# Shaping a nanobody against a Xanthomonas protein

The target is a colicin D immunity protein domain-containing protein from Xanthomonas.

Target sequence, possibly a single domain: MSFPDQITLDESMKLCLLYFERALRSSVMSPEEIYEEFGAHSGVAWELRQELLCGEALIDWDGMAAEQKIAVSRFISILKDMPLSAFSGEGLKDLLDPSWDIFRESANSFMIKDDMEGAG

Starting nanobody, numbered sequentially along the chain: QVQLVESGGGLVQPGGSLRLSCAASGFIFVIFRGGWYRQAPGKQRELVARFNFLGNFYYADSVKGRFTISGDNAKNTVYLQMNSLKPEDTAVYYCNALIVPSVDDLSLSKYWGQGTQVTVSS

Structure prediction before any mutation:
Amino acid sequence: MSFPDQITLDESMKLCLLYFERALRSSVMSPEEIYEEFGAHSGVAWELRQELLCGEALIDWDGMAAEQKIAVSRFISILKDMPLSAFSGEGLKDLLDPSWDIFRESANSFMIKDDMEGAG
Amino acid sequence: QVQLVESGGGLVQPGGSLRLSCAASGFIFVIFRGGWYRQAPGKQRELVARFNFLGNFYYADSVKGRFTISGDNAKNTVYLQMNSLKPEDTAVYYCNALIVPSVDDLSLSKYWGQGTQVTVSS
């Protein structure tokens, strides 16, 4: 699949930031809302994780402020420590795993404080 | 605004083929994620095939080797080629896309099509 065509590295990084920000905003919704937002399918939790992990590329990008890089690094660490039971292909049930509560608490606290300062 | 229109569904015998089309109207700068979902009566909607702008592809185990997602940038259209169809493939198939319409306004919008019925009947 060849979408998109002819984007620069900087444009790619801005799209990663947008993707990560959207995923972060989605992650603080209720499990039911997240499930519906991603199309109500068995792999919703895995898909959300993949979108959030896009943030890993931002850590080395000069277009992101240092404070924001620290916050992103923390989220990536939390995601990588989550158990396989949070991603078992059970759709909504995966999102009810307690590890997602831990992630949402961290994400919600960050968003209330800064509203993704400098992210756009 | 962008609109997604599915077509290509219909009635087909087991072992047959169909090609679904998902045509996007309006200007599209980039499609972050695009794919096909399906829902049979009484069942949860399931992801059938998708791609994202990072070049990652996914196919459900039940369709691997039989279905292929592809695209035509000139027509803003995503395709699902379905071969060796089985009664179990009977469902309404939906196109979904997460799109950035313009580089000047890097906003993300999620679009769903209205669905196209596929019926595989012996």

All structures and outcomes here are computed: verdicts reflect predicted interface scores, not measured affinities.

## The binder's CDR loops

Round 1 makes the change L54F in CDR2. The starting design, our first template, has no reliable pose on the target, so the partners of its Leu54 are unknown. The variant scores about level with the template, which stays in place. Its pose is also uncertain, and the aromatic ring brings no evident benefit.

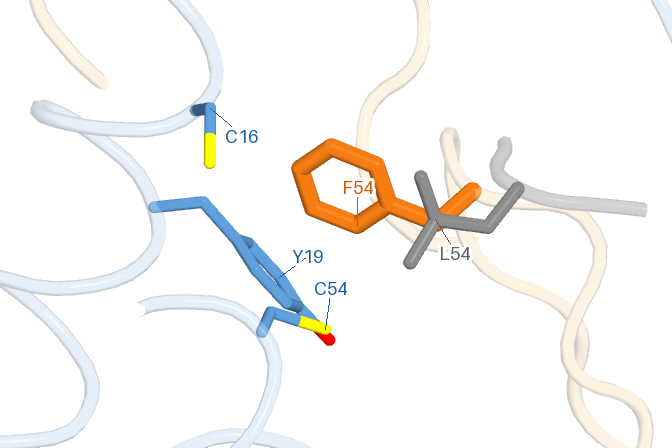
L54F is shown with target Cys16, Tyr19 and Cys54, with the old side chain in gray, the new one in orange and target residues in blue. Dashes in these pictures mark polar contacts in a single prediction; the discussion ignores those that don't recur across predictions.

Round 2 pairs I31D in CDR1 with R50K in CDR2, again replacing residues whose contacts are unknown. Predicted binding is weaker. One change puts a charge at a hydrophobic position and the other exchanges guanidinium for an amine, but without a dependable pose neither can be blamed.

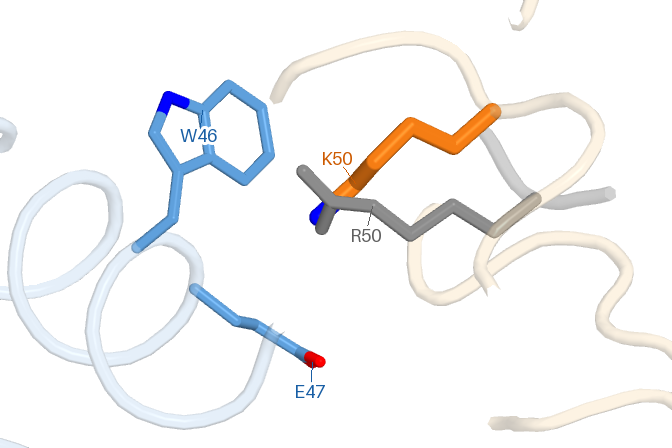
R50K is shown with target Trp46 and Glu47.

Round 3 alters CDR1 with F29L, I31P and R33F. The variant scores below the template and remains unplaced. Proline restricts the backbone and phenylalanine removes a positive charge, though no contacts tell us whether either matters here.

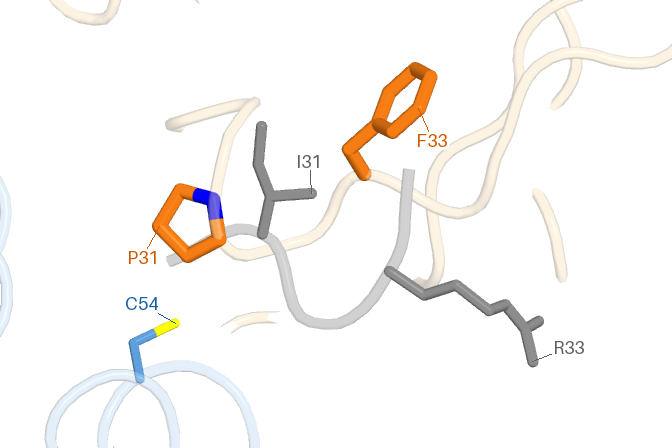
R33F and I31P appear with target Cys54, with the old binder laid onto the new pose.

Round 4 reaches all three loops with F32Y, F53Y and S107G. Together these are predicted to diminish binding. Two rings gain hydroxyl groups and CDR3 gains a flexible glycine, but the pose is too doubtful to suggest a cause.

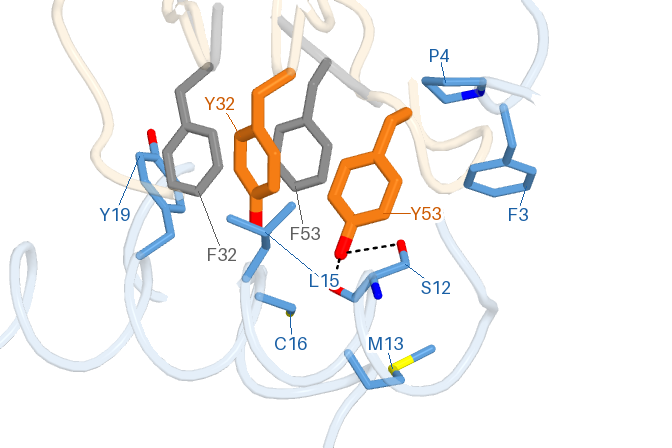
F53Y and F32Y appear with target residues including Phe3, Leu15, Cys16 and Tyr19.

Round 5 removes a ring from CDR2 with F51N and adds one to CDR3 with V100F. The result is inferior by the score, with no trustworthy contacts to explain it.

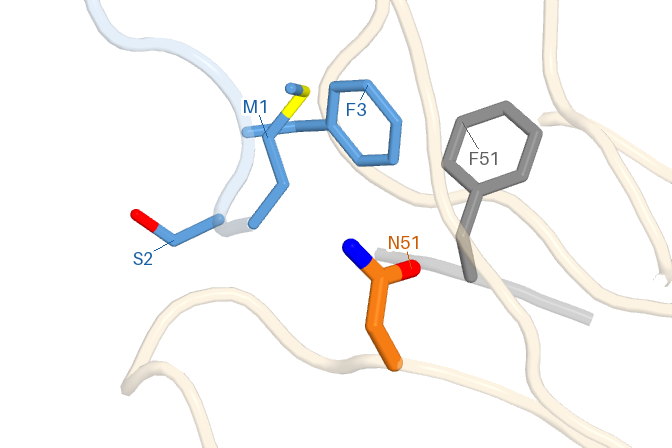
F51N is shown with target Met1, Ser2 and Phe3.

Round 6 combines V30I, L54S and S107R, one change per loop. Predicted binding is weaker than the template's. The placement stays unresolved, and the effects of size, polarity and charge cannot be separated.

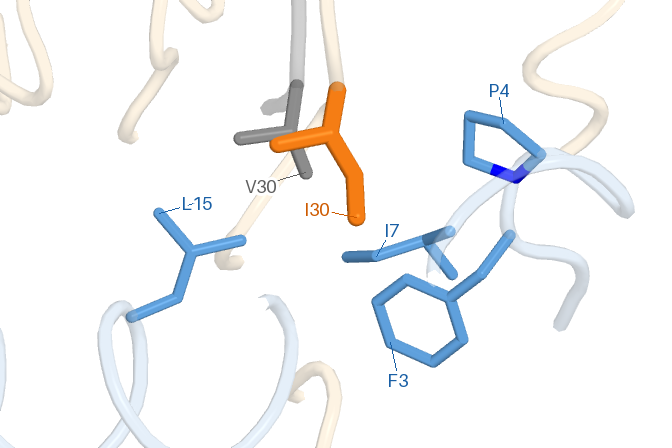
V30I is shown with target Phe3, Pro4, Ile7 and Leu15.

Round 7 introduces V30P in CDR1 with R50P and F51Y in CDR2. It scores below the template, still without a reliable pose. Proline lacks a backbone amide hydrogen and could disturb the strand leading into CDR2, although that is conjecture.

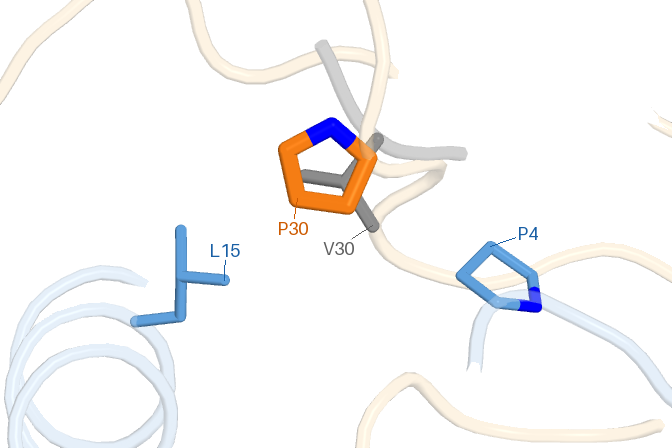
V30P is shown with target Pro4 and Leu15.

## CDR1 and CDR2 side chains

Round 8 applies F32L in CDR1 and N56F in CDR2 to the starting design, where neither old residue has known partners. Predicted binding is stronger, and this variant becomes the template. A credible pose now emerges, with binder Leu32 against target Tyr19 and binder Phe56 against target Gln50. Leucine may fit beside the tyrosine more easily than a rigid ring, and Phe56 may bury more surface. The credit belongs to the pair.

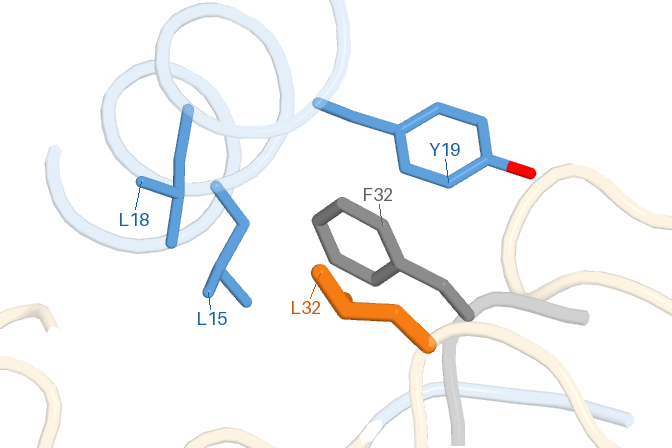
F32L is shown with target Leu15, Leu18 and Tyr19.

Round 9 makes V30T and L32Y. In the template, Val30 nestles among target Phe3, Pro4 and Leu15, while Leu32 meets target Tyr19. The variant scores far below the template and loses its defined pose. Both changes bring hydroxyl groups to largely nonpolar contacts, where shedding water is probably costly, and tyrosine adds bulk. Tyr32 also features in round 4, but is never tested alone.

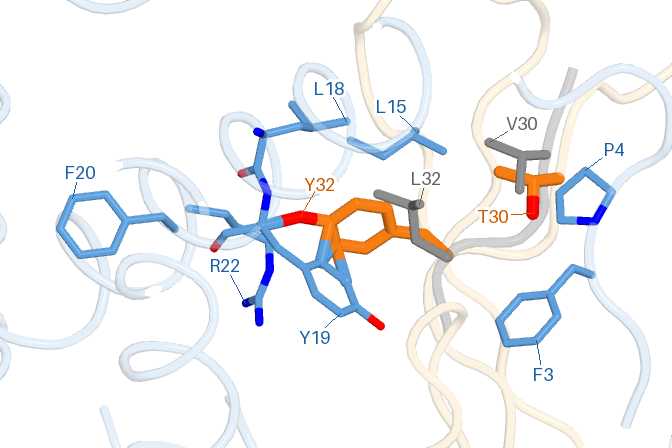
L32Y and V30T appear with target residues including Phe3, Pro4, Leu15 and Tyr19.

Round 10 tests Y58Q in CDR2, where the binder's tyrosine rests against target His41. The change is predicted to diminish binding. Gln58 only grazes target Trp46, which suggests that the ring's contact with histidine is useful. Binder Lys110 also ceases to lie near the like-charged target Arg22, but any relief is apparently too small to compensate.

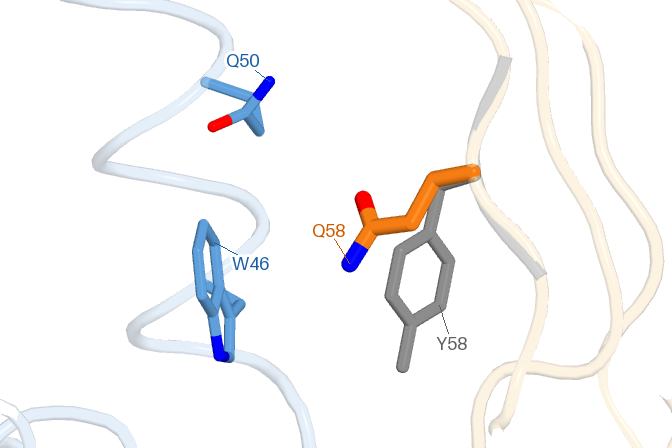
Y58Q appears with target Trp46 and Gln50, with the old binder laid onto the new pose.

Round 11 makes F29E in CDR1, replacing a ring that lies against target Ile7 and Leu15. Predicted binding is much weaker, and the binder can no longer be placed with confidence. Those aliphatic side chains offer a carboxylate nothing in exchange for its water, so this position probably needs hydrophobic character.

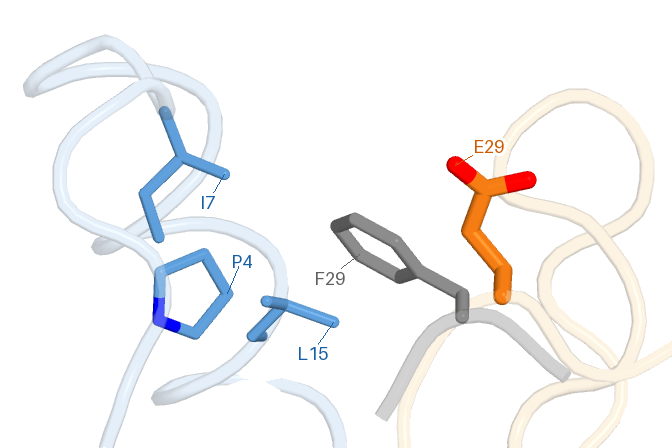
F29E is shown with target Pro4, Ile7 and Leu15.

Round 12 makes F53G in CDR2, where the binder's phenylalanine touches target Phe3, Leu15, Cys16 and Tyr19. The variant is superior by the score and becomes the template. The pose shifts, and the backbones of binder Gly53 and Leu32 both form hydrogen bonds to target Tyr19. Binder Arg33 gains a salt bridge to target Glu37 and contact with target Phe38. In exchange, binder Val30 leaves target Leu15, and binder Phe56 leaves target Gln50.

The ring may have been holding the loops away from a better fit, which is compatible with the result for the bulky Tyr53 in round 4. A side chain with many neighbours can still be in the way.

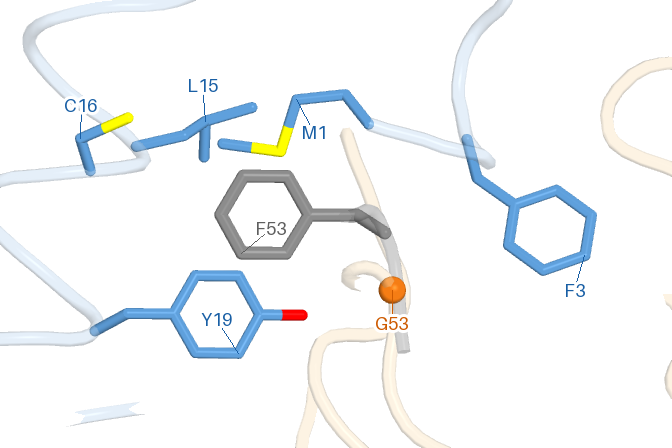
F53G is shown with target Met1, Phe3, Leu15, Cys16 and Tyr19.

## CDR3 and the target helix around Lys14

Round 13 changes CDR3 with I99V, V103I and D105S. Binder Val103 touches target Glu11, while Ile99 and Asp105 have no consistent partner on the target. The set is predicted to boost binding, and all three changes enter the template. Ile103 retains target Glu11 and extends to Lys14 and Leu15, whereas binder Val99 and Ser105 make no lasting contact. Fuller packing along the helix is a plausible reason, but removing a negative charge or subtly reshaping the loop could also contribute.

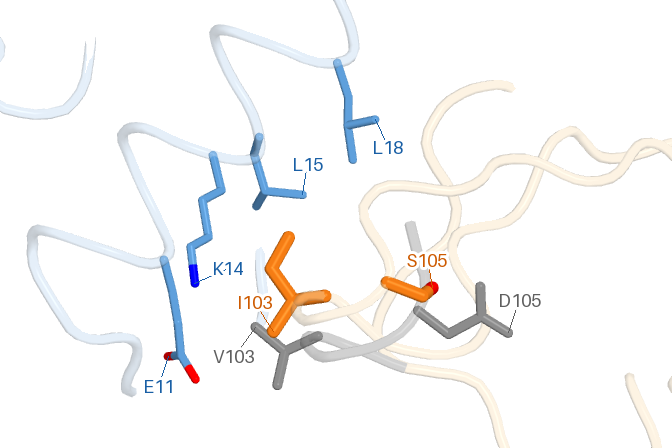
V103I and D105S appear with target Glu11, Lys14, Leu15 and Leu18.

Round 14 combines F51L, I103E and L106M. Binder Phe51 touches target Met1, Ile103 has the helix contacts just described, and Leu106 lies against target Lys14 and Leu18. The variant scores far below the template, and its pose becomes unreliable. Glutamate might pair with target Lys14, but it would also face the acidic Glu11 and nonpolar Leu15. That makes it a reasonable suspect, though the other changes may share the cost.

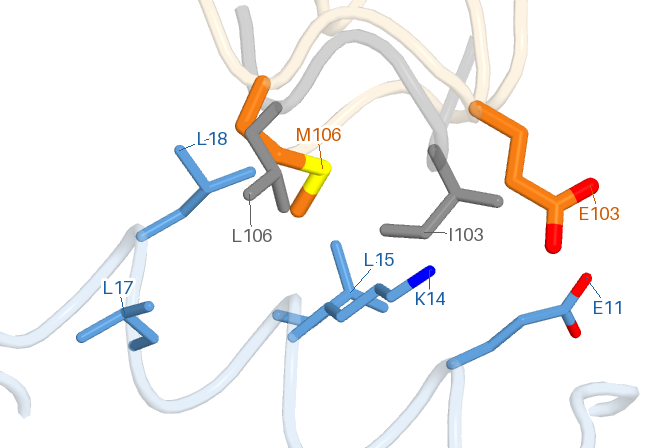
L106M and I103E appear with target Glu11, Lys14, Leu15, Leu17 and Leu18.

Round 15 makes F51D, F56G and L106R. Binder Phe51 and Leu106 have the same partners as before, and Phe56 now sits against target His41 and Glu47. Predicted binding is far weaker, with no dependable pose. Each change removes a hydrophobic side chain from the interface, and arginine may also be repelled by target Lys14. Their separate shares are unknown.

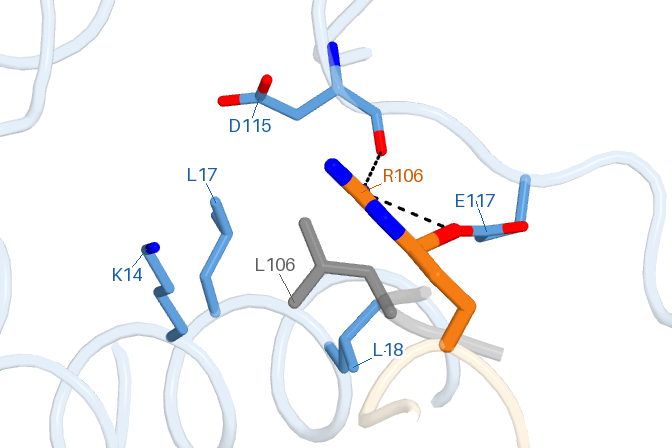
L106R is shown with target Lys14, Leu17, Leu18, Asp115 and Glu117.

## The target surface around Glu37

Round 16 tests R33Y in CDR1. Binder Arg33 forms salt bridges with target Glu37 and Glu51 and leans on Phe38, but also lies near the target's positive Arg22. The variant is greatly inferior by the score, so the template stands. No convincing pose remains. Tyrosine cannot replace the salt bridges, which probably outweigh any repulsion between the arginines. The loss of Arg33 in round 3 fits this reading.

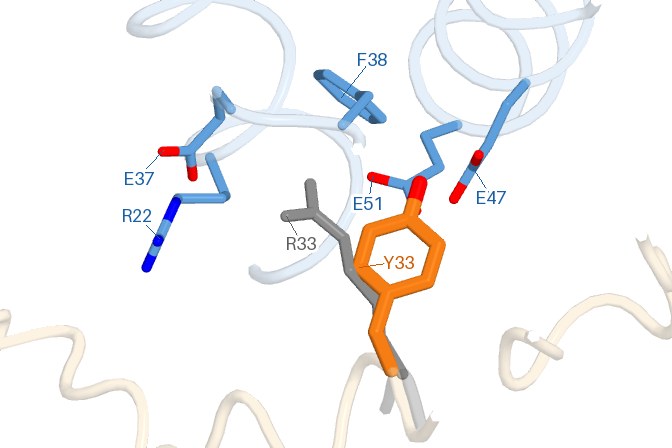
R33Y appears with target Arg22, Glu37, Phe38, Glu47 and Glu51, with the variant laid onto the earlier design's pose.

## The whole interface

The best design is the template from round 13, carrying F32L, F53G, N56F, I99V, V103I and D105S. It scores far above the start, and its interface is predicted with confidence.

Final sequence: QVQLVESGGGLVQPGGSLRLSCAASGFIFVILRGGWYRQAPGKQRELVARFNGLGFFYYADSVKGRFTISGDNAKNTVYLQMNSLKPEDTAVYYCNALVVPSIDSLSLSKYWGQGTQVTVSS

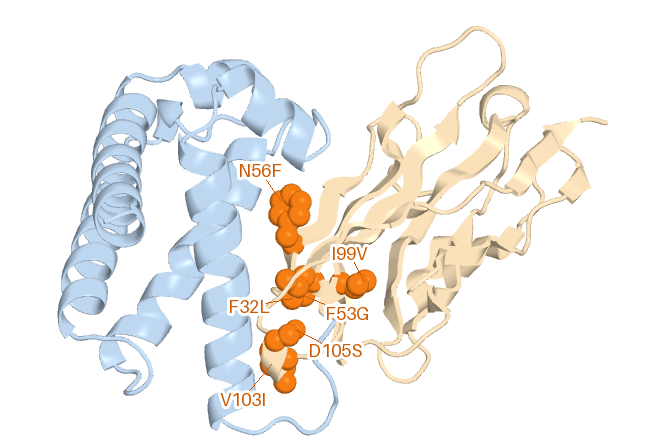
The final complex shows the target in pale blue and the binder in pale orange, with side chains that differ from the start as orange spheres.

The predictions favor hydrophobic cover for the target's N-terminal loop and the helix that follows. Binder Phe29, Val30 and Leu32 supply it from CDR1, and Phe51 reaches target Met1 from CDR2. From CDR3, Leu98, Val100, Ile103, Leu106 and Leu108 line the helix between target Glu11 and Arg22. Beside target Tyr19, the predictions prefer glycine at binder position 53, with hydrogen bonds made by the backbone. At target His41 they prefer an aromatic ring at binder position 58, accompanied by Phe56.

Charge is favored where it has a partner, most clearly binder Arg33 with target Glu37 and Glu51. The model also pairs binder Arg50 with target Glu47 and binder Asp104 with target Lys14, though neither pair is tested in isolation.

Single changes argue against an acid at binder position 29, losing the arginine at 33, a bulky ring at 53 and losing the ring at 58. Combined changes suggest, less firmly, avoiding prolines in CDR1 and CDR2, hydroxyl groups at 30 and 32, and charges at 51, 103 and 106.